# Side-chain swaps in a minibinder against ribosomal protein uL23

The target is large ribosomal subunit protein uL23 from Anaeromyxobacter dehalogenans.

Target sequence: MNLAVQDVVKRPLITEKAERAREASRQYAFEVHRDATKIQVKQAVEKLFNVHVLDVRTAIARGKNKRVGRNVGRRPNWKKAYVTLKEGDTIALFEGT

Starting binder sequence: SRRFRRLLKKYGRQLEAVADERYRKLAVVKAKAEAGVDPAAVEAESQAARATFLRKVRRILREGRRRKGRRLIIRLIMFIFELIKERRALLAQ

Backbone model:
């Protein structure tokens, strides 16, 4: 599937764990398209934020439980990406957190 | 709260203005590239537009955090992220 850059990276992850990874290791966490490859994620982040990406790691995260009537359903699993930037590069969006 | 919503609207409008400025500048850069202007000059202009954008966004987010804290800035980060994606999609057309 040929994913447009804006469809590959869905949202930034702004959690305490993500903040620590950014500060400790220059790792920036995003939710990405389920079908996105590591190469597609690298290219999308580089184009969106004008940075050089050294490494991308992905993981499938479990969807949270939700209530549907008297039953408990579960949100779909989603793909998380951890993007490591070249030393000196930053994504300004996260610097105010 | 009314103060939270007011600040969100205020800073949201500022982020929209900055995103529109970036879009217009990058549209000009794209037109120059298509017209065959020196690639090094085009790239330098593109980098300057992006640097200006990031500097202005950083200033707005810092002010929002100072005024109302983390809850406001998270909302603003999500908003500017969507603006970046929308404007890139428009440039690609």
């Amino acid at each position: 599937m040929n994913l447009a850059v804006q469809d590959v990276v869905k949202r930034p992850l702004i959690t305490e764990k993500a903040e620590r990874a950014r500060e400790a290791s220059r790792q920036y966490a995003f939710e990405v398209h389920r079908d996105a490859t590591k190469i597609q994620v690298k290219q999308a982040v580089e184009k969106l934020f004008n940075v050089h990406v050294l490494d991308v790691r992905t993981a499938i995260a479990r969807g949270k439980n939700k209530r549907v009537g008297r039953n408990v359903g579960r949100r779909p699993n989603w793909k998380k990406a951890y993007v490591t930037l070249k030393e000196g590069d930053t994504i300004a969006l996260f610097e105010g957190t | 709260s009314r103060r939270f919503r007011r600040l969100l609207k205020k800073y949201g409008r500022q982020l929209e203005a900055v995103a529109d400025e970036r879009y217009r500048k990058l549209a000009v850069v794209k037109a120059k590239a298509e017209a065959g202007v020196d690639p090094a000059a085009v790239e330098a202009e593109s980098q300057a537009a992006r640097a200006t954008f990031l500097r202005k966004v950083r200033r707005i987010l810092r002010e929002g955090r100072r005024r109302k804290g983390r809850r406001l800035i998270i909302r603003l980060i999500m908003f500017i992220f969507e603006l970046i994606k929308e404007r890139r999609a428009l440039l690609a057309q």

Every structure here is computed, and every verdict on binding is a prediction drawn from a modelled interface, with nothing measured.

## Leucine 54 to asparagine

As I read the prediction, leucine 54 to asparagine is a large gain for binding. The position lies in the binder's second helix, and both side chains rest against target Ala92. The differences appear elsewhere: binder Arg22 gains a hydrogen bond to the backbone of target Leu48, while binder Ser46 and Arg50 gain hydrogen bonds to target Asn50. Binder Ile80 and Ala89 lose touch with target Leu93 and Gln6, respectively.

A compact polar residue may let the helix settle in a way that favors those bonds. Asn54 enters the working design.

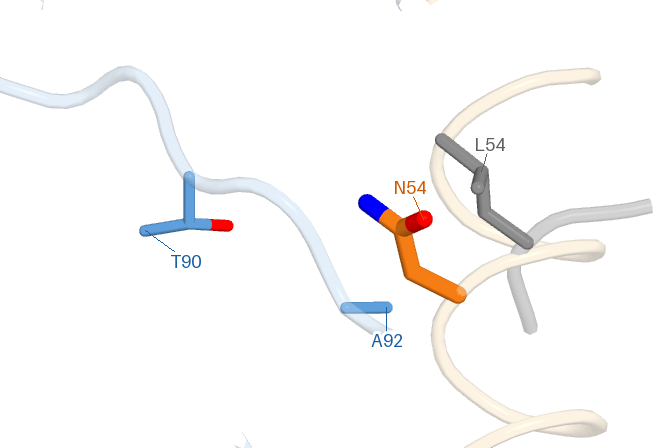
Leucine 54 to asparagine, with the old side chain in gray, the new one in orange, and target Thr90 and Ala92 in blue. Only one of the repeated predictions is pictured each time, with dashes for its possible hydrogen bonds; the discussion ignores those that don't recur across predictions.

## Asparagine 54 to tyrosine and phenylalanine 81 to tyrosine

The variant combining asparagine 54 to tyrosine with phenylalanine 81 to tyrosine gives a large loss of predicted affinity. In the working design, Asn54 touches target Ala92, and Phe81, on the third helix, nestles among target Val9, Lys10, Arg11, Pro12, Phe30, Phe49 and Leu93.

The variant cannot be placed reliably on the target. Extra bulk at 54 or a hydroxyl in the mostly nonpolar pocket around 81 could be responsible, but this pairing cannot separate them. Neither swap is kept.

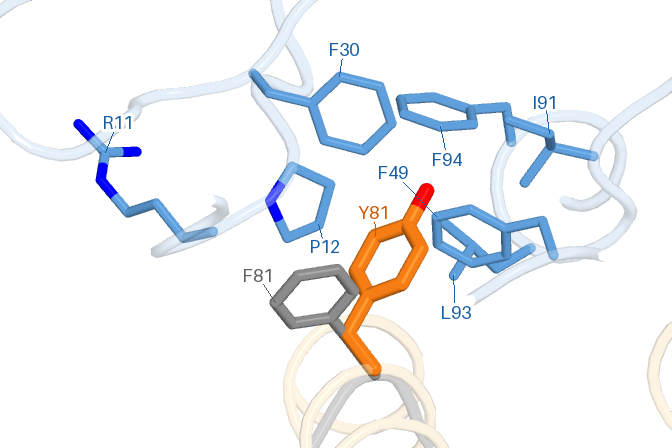
Phenylalanine 81 to tyrosine, with the variant laid onto the earlier design's pose, near target Arg11, Pro12, Phe30, Phe49 and Leu93.

## Leucine 61 to glutamate

The computed result for leucine 61 to glutamate is much weaker binding. Leu61, on the binder's second helix, lies against target Leu93 and Gly96, whereas the glutamate variant has no dependable bound arrangement. A likely cause is the cost of stripping water from a carboxylate beside a nonpolar patch. Leu61 stays.

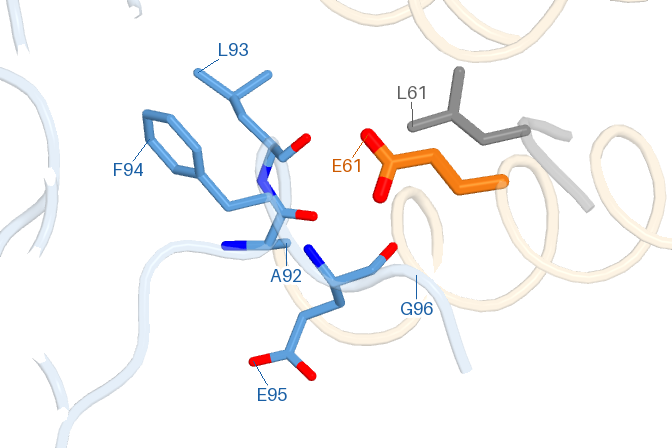
Leucine 61 to glutamate beside the target stretch from Ala92 to Gly96.

## Phenylalanine 81 to leucine

As far as predicted binding goes, phenylalanine 81 to leucine is strongly detrimental. Leucine still reaches target Arg11, Phe49 and Leu93 but gives up Val9, Lys10, Pro12 and Phe30. The salt bridge from binder Arg58 to target Glu95 also goes, as does the contact of binder Lys85 with target Leu48. Being hydrophobic seems insufficient here, probably because the flat ring covers a surface that leucine cannot span. The working design keeps Phe81.

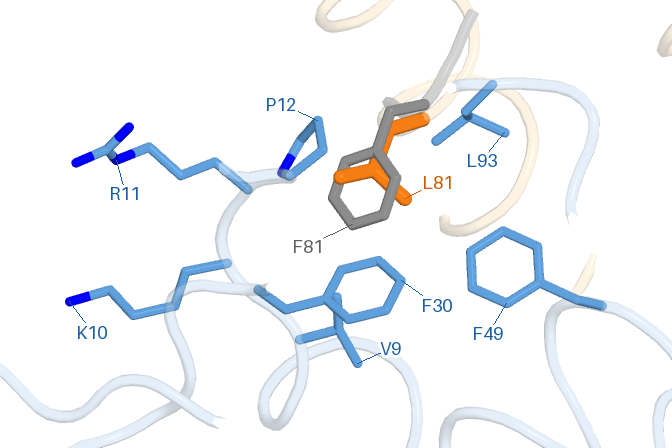
Phenylalanine 81 to leucine among target Val9 to Pro12, Phe30, Phe49 and Leu93.

## Isoleucine 80 to leucine

Isoleucine 80 to leucine appears beneficial to binding in the model. This third-helix residue only grazes target Leu93 before and after, and the one change elsewhere is a lost contact between binder Lys85 and target Leu48. The contacts do not explain the gain, although leucine generally suits a helix better than the beta-branched isoleucine does. Leu80 is carried forward alongside Asn54.

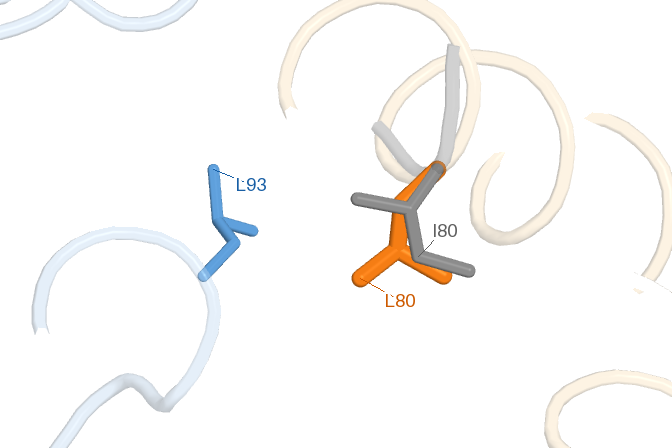
Isoleucine 80 to leucine next to target Leu93.

## Arginine 58 to histidine

I read arginine 58 to histidine as making little difference to predicted binding. In this comparison, either side chain makes only a glancing contact from the second helix to target Glu95, so there may be little to lose with the arginine. Binder Leu61 slips off target Leu93 at no evident cost. The working design retains Arg58.

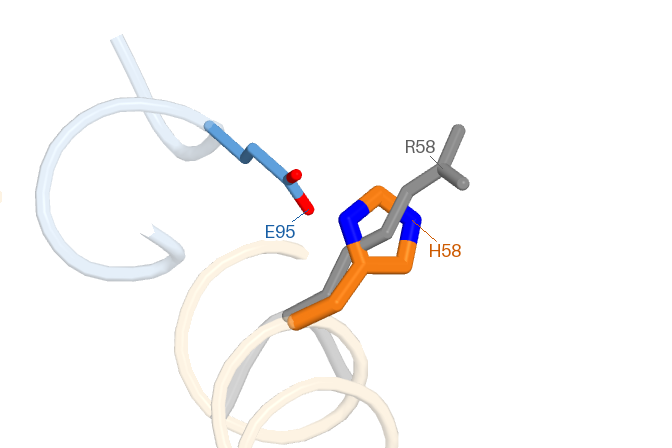
Arginine 58 to histidine near target Glu95.

## Phenylalanine 81 to tryptophan

Swapping phenylalanine 81 to tryptophan leads to a steep drop in predicted affinity. Locally the indole looks attractive: it keeps target Val9 through Pro12 and Phe49, adds Leu48, and forms a hydrogen bond to the Lys10 backbone. Binder Arg88 also gains a bond to the backbone of target Lys47.

However, binder Ile84 loses target Leu48 and Phe49, and binder Leu61 loses target Leu93. The larger ring may win its own contacts by prying neighboring hydrophobic ones apart. Phe81 remains.

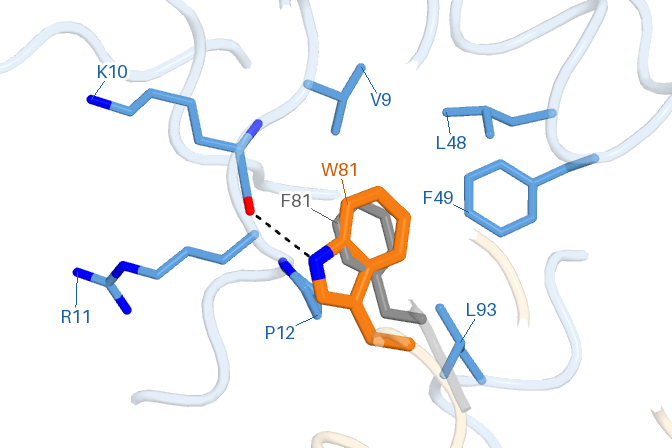
Phenylalanine 81 to tryptophan with target Val9 to Pro12, Leu48, Phe49 and Leu93.

## Isoleucine 77 to methionine

Binding is computed to be weaker for isoleucine 77 to methionine. Ile77, on the binder's third helix, sits against target Ile14 and Leu93. Methionine keeps both and extends to target Phe94 and Thr97, while binder Ile74 picks up target Ile14. The wider reach does not account for a loss; one possibility is that holding a flexible side chain still costs more than the added contacts return. Ile77 stays.

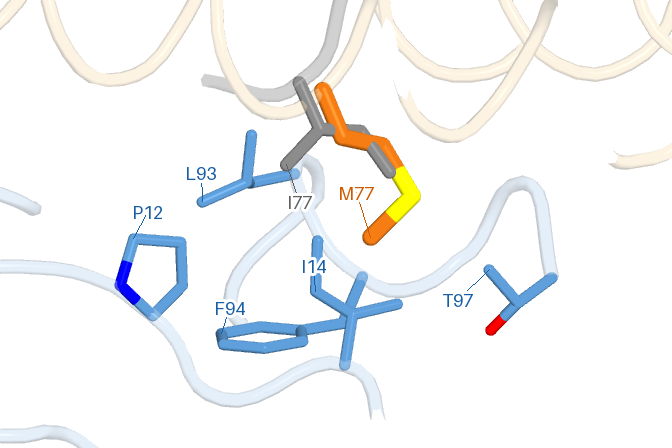
Isoleucine 77 to methionine among target Pro12, Ile14, Leu93, Phe94 and Thr97.

## Valine 57 to isoleucine

For modelled binding to the target, valine 57 to isoleucine is essentially neutral. Both residues meet target Ala92 from the second helix. The extra carbon seems to fit without finding a new partner, and the working design keeps Val57.

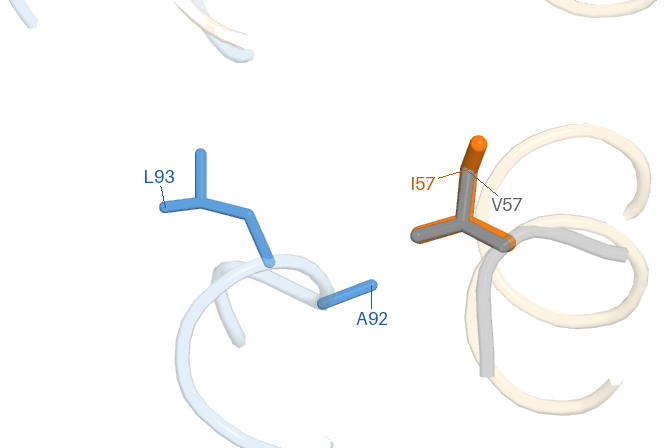
Valine 57 to isoleucine beside target Ala92 and Leu93.

## Arginine 22 to glutamine and valine 57 to serine

Arginine 22 to glutamine together with valine 57 to serine appears detrimental to predicted binding. Arg22 reaches from the binder's first helix to hydrogen-bond with the backbone of target Leu48, whereas the shorter glutamine holds no consistent contact. Serine only brushes target Ala92, where valine sits snugly. Binder Ser46 also loses its bond to target Asn50, though binder Ile74 gains contact with target Ile14.

Either the missing hydrogen bonds or the thinner packing could matter, and neither swap can be singled out. Both are dropped.

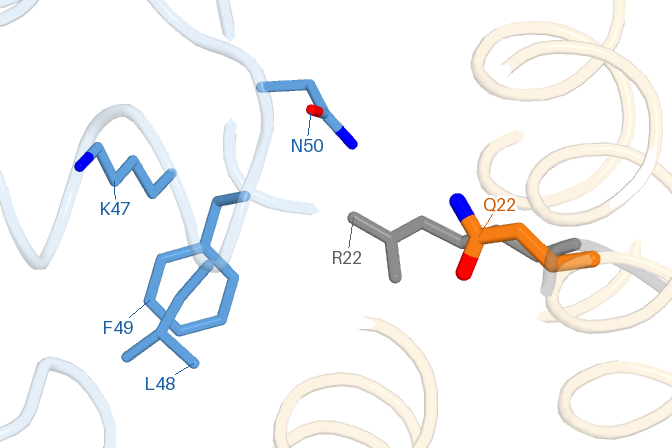
Arginine 22 to glutamine near target Lys47, Leu48, Phe49 and Asn50.

## Asparagine 54 to tyrosine

To my eye, asparagine 54 to tyrosine is a large predicted loss for binding. Tyrosine keeps target Ala92 and adds both packing and a backbone hydrogen bond at target Thr90. Farther along the helix, though, binder Leu61 leaves target Leu93, and binder Arg65 loses its bond to the backbone of target Gly96.

The bulky ring may lever the helix away from this target loop. Tyr54 could thus account for the earlier double-tyrosine result, leaving the effect of Tyr81 alone unknown. The binder keeps Asn54.

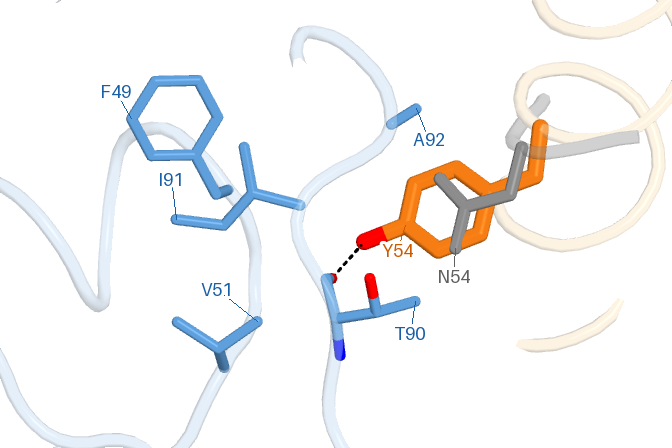
Asparagine 54 to tyrosine with target Phe49, Val51, Thr90, Ile91 and Ala92.

## Phenylalanine 81 to valine

The phenylalanine 81 to valine variant loses predicted affinity. Valine touches target Pro12 and Leu93 and no longer reaches Val9, Lys10, Arg11 or Phe49. Binder Ser46 loses its bond to target Asn50, and binder Arg50 its salt bridge to target Asp89. New contacts from binder Arg58 to target Ala92 and from binder Ile74 to target Ile14 apparently fail to compensate.

An underfilled pocket is again the likely reason, though the contacts leave unclear why the penalty is milder than with leucine. Phe81 is retained.

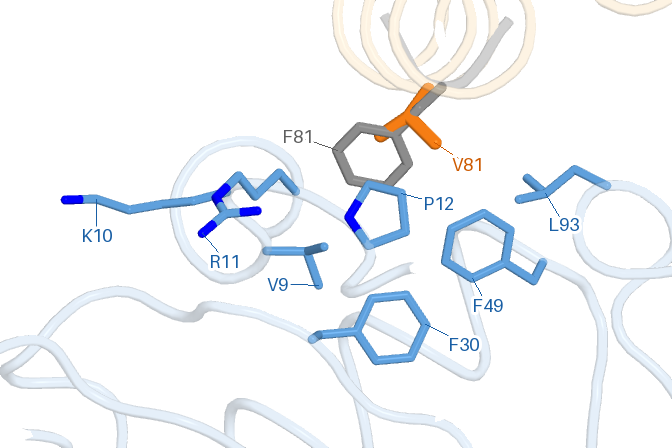
Phenylalanine 81 to valine among target Val9 to Pro12, Phe30, Phe49 and Leu93.

## Isoleucine 73 to leucine

The computation for isoleucine 73 to leucine gives tighter binding. From early in the third helix, isoleucine touches target Gly96, and leucine covers both Gly96 and the terminal Thr97. Branching farther from the backbone may fit the target's tail better, and may also favor the helix. Leu73 joins Asn54 and Leu80 in the working design.

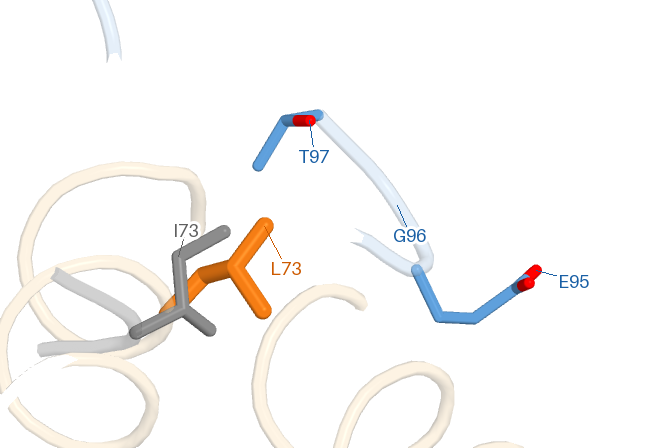
Isoleucine 73 to leucine beside target Glu95, Gly96 and Thr97.

## Leucine 73 to lysine

Where predicted binding is concerned, leucine 73 to lysine is detrimental. Lysine still lies along target Gly96 and Thr97 and adds hydrogen bonds to the backbone of target Glu95 and Gly96. Meanwhile, binder Leu80 and Phe81 both lose target Leu93. Polar bonds to a chain end are probably poor compensation for that hydrophobic packing. Leu73 stays.

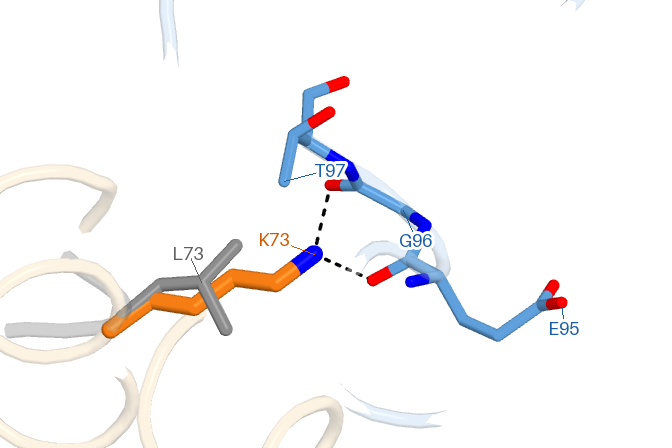
Leucine 73 to lysine alongside target Glu95, Gly96 and Thr97.

## Valine 57 to phenylalanine

Valine 57 to phenylalanine looks highly detrimental to binding in the model. Valine rests on target Ala92, but the ring finds no stable contact with the target. The links from binder Ser46 to target Asn50 and from binder Arg50 to target Asp89 also disappear. Given that isoleucine is tolerated, the site seems to have room for a modest aliphatic group and too little for a ring. Val57 remains in the working design.

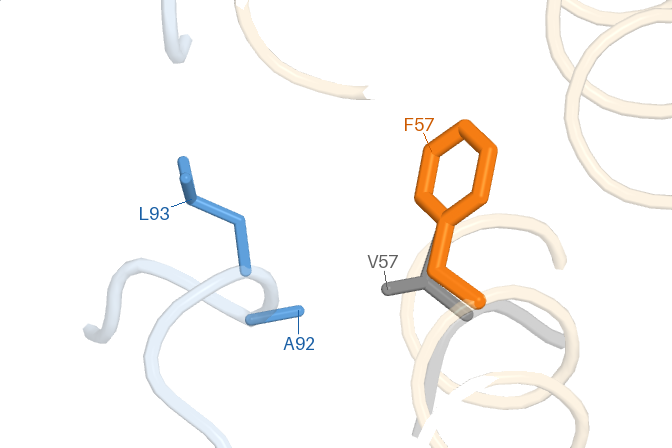
Valine 57 to phenylalanine near target Ala92 and Leu93.

## Arginine 50 to glutamine and arginine 88 to glutamine

As I see it, arginine 50 to glutamine with arginine 88 to glutamine is a predicted gain for binding. On the second helix, binder Gln50 still touches target Asn50 but lacks the arginine's bond to that residue's backbone and its salt bridge to target Asp89. On the third helix, binder Gln88 keeps target Leu48 and no longer puts a positive charge against target Lys47. Binder Ser46 gains a backbone hydrogen bond to target Asn50, while binder Leu73 loses target Thr97.

Relief of charge repulsion is a plausible explanation, but neither swap is tested alone, so the credit belongs to the pair. Both are carried forward.

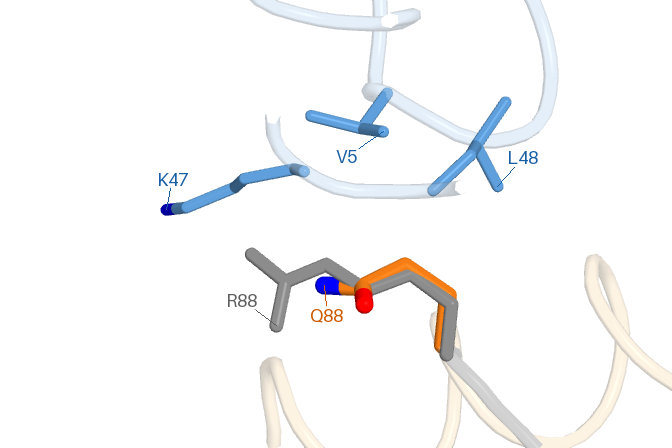
Arginine 88 to glutamine near target Val5, Lys47 and Leu48.

## The resulting design and what the target favors

The best design of the series carries Gln50, Asn54, Leu73, Leu80 and Gln88. It is predicted to bind far better than the start, and its interface is modelled with confidence.

Final binder sequence: SRRFRRLLKKYGRQLEAVADERYRKLAVVKAKAEAGVDPAAVEAESQAAQATFNRKVRRILREGRRRKGRRLLIRLIMFLFELIKERQALLAQ

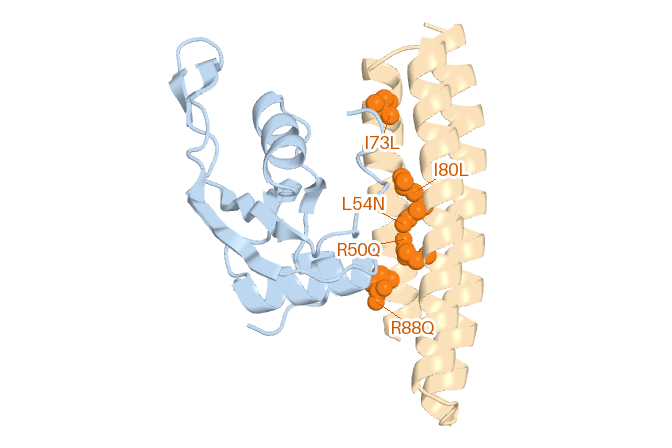
The whole final complex, with the target in pale blue, the binder in pale orange, and side chains that differ from the start as orange spheres.

The predictions favor a hydrophobic center built around binder Phe81, which lies against target Val9 through Pro12, Phe49 and Leu93. Leucine, valine and tryptophan all do worse in its place. Around it, binder Ile77 and Met78 cover target Ile14, binder Ile84 meets target Leu48 and Phe49, and binder Leu61, Ile77 and Leu80 gather on target Leu93. Leucine is preferred to isoleucine at binder positions 73 and 80, and isoleucine to methionine at 77.

Opposite target Ala92, the models favor compact side chains: asparagine at 54, and valine or isoleucine at 57. The rim is polar, with hydrogen bonds from binder Arg22, Ser46 and Arg65 to target Leu48, Asn50 and Gly96, respectively. Binder Arg58 and Arg62 pair with target Glu95, and binder Arg70 with target Glu19, although histidine does about as well at 58. Glutamines at binder positions 50 and 88 are favored together over arginines.

The predictions argue against aromatic bulk at binder positions 54 and 57, glutamate at 61 and lysine at 73. They also counsel against judging a swap by its own new contacts. Binder Trp81, Tyr54 and Lys73 each add hydrogen bonding, yet each comes with lost packing on target Leu93 and weaker predicted binding.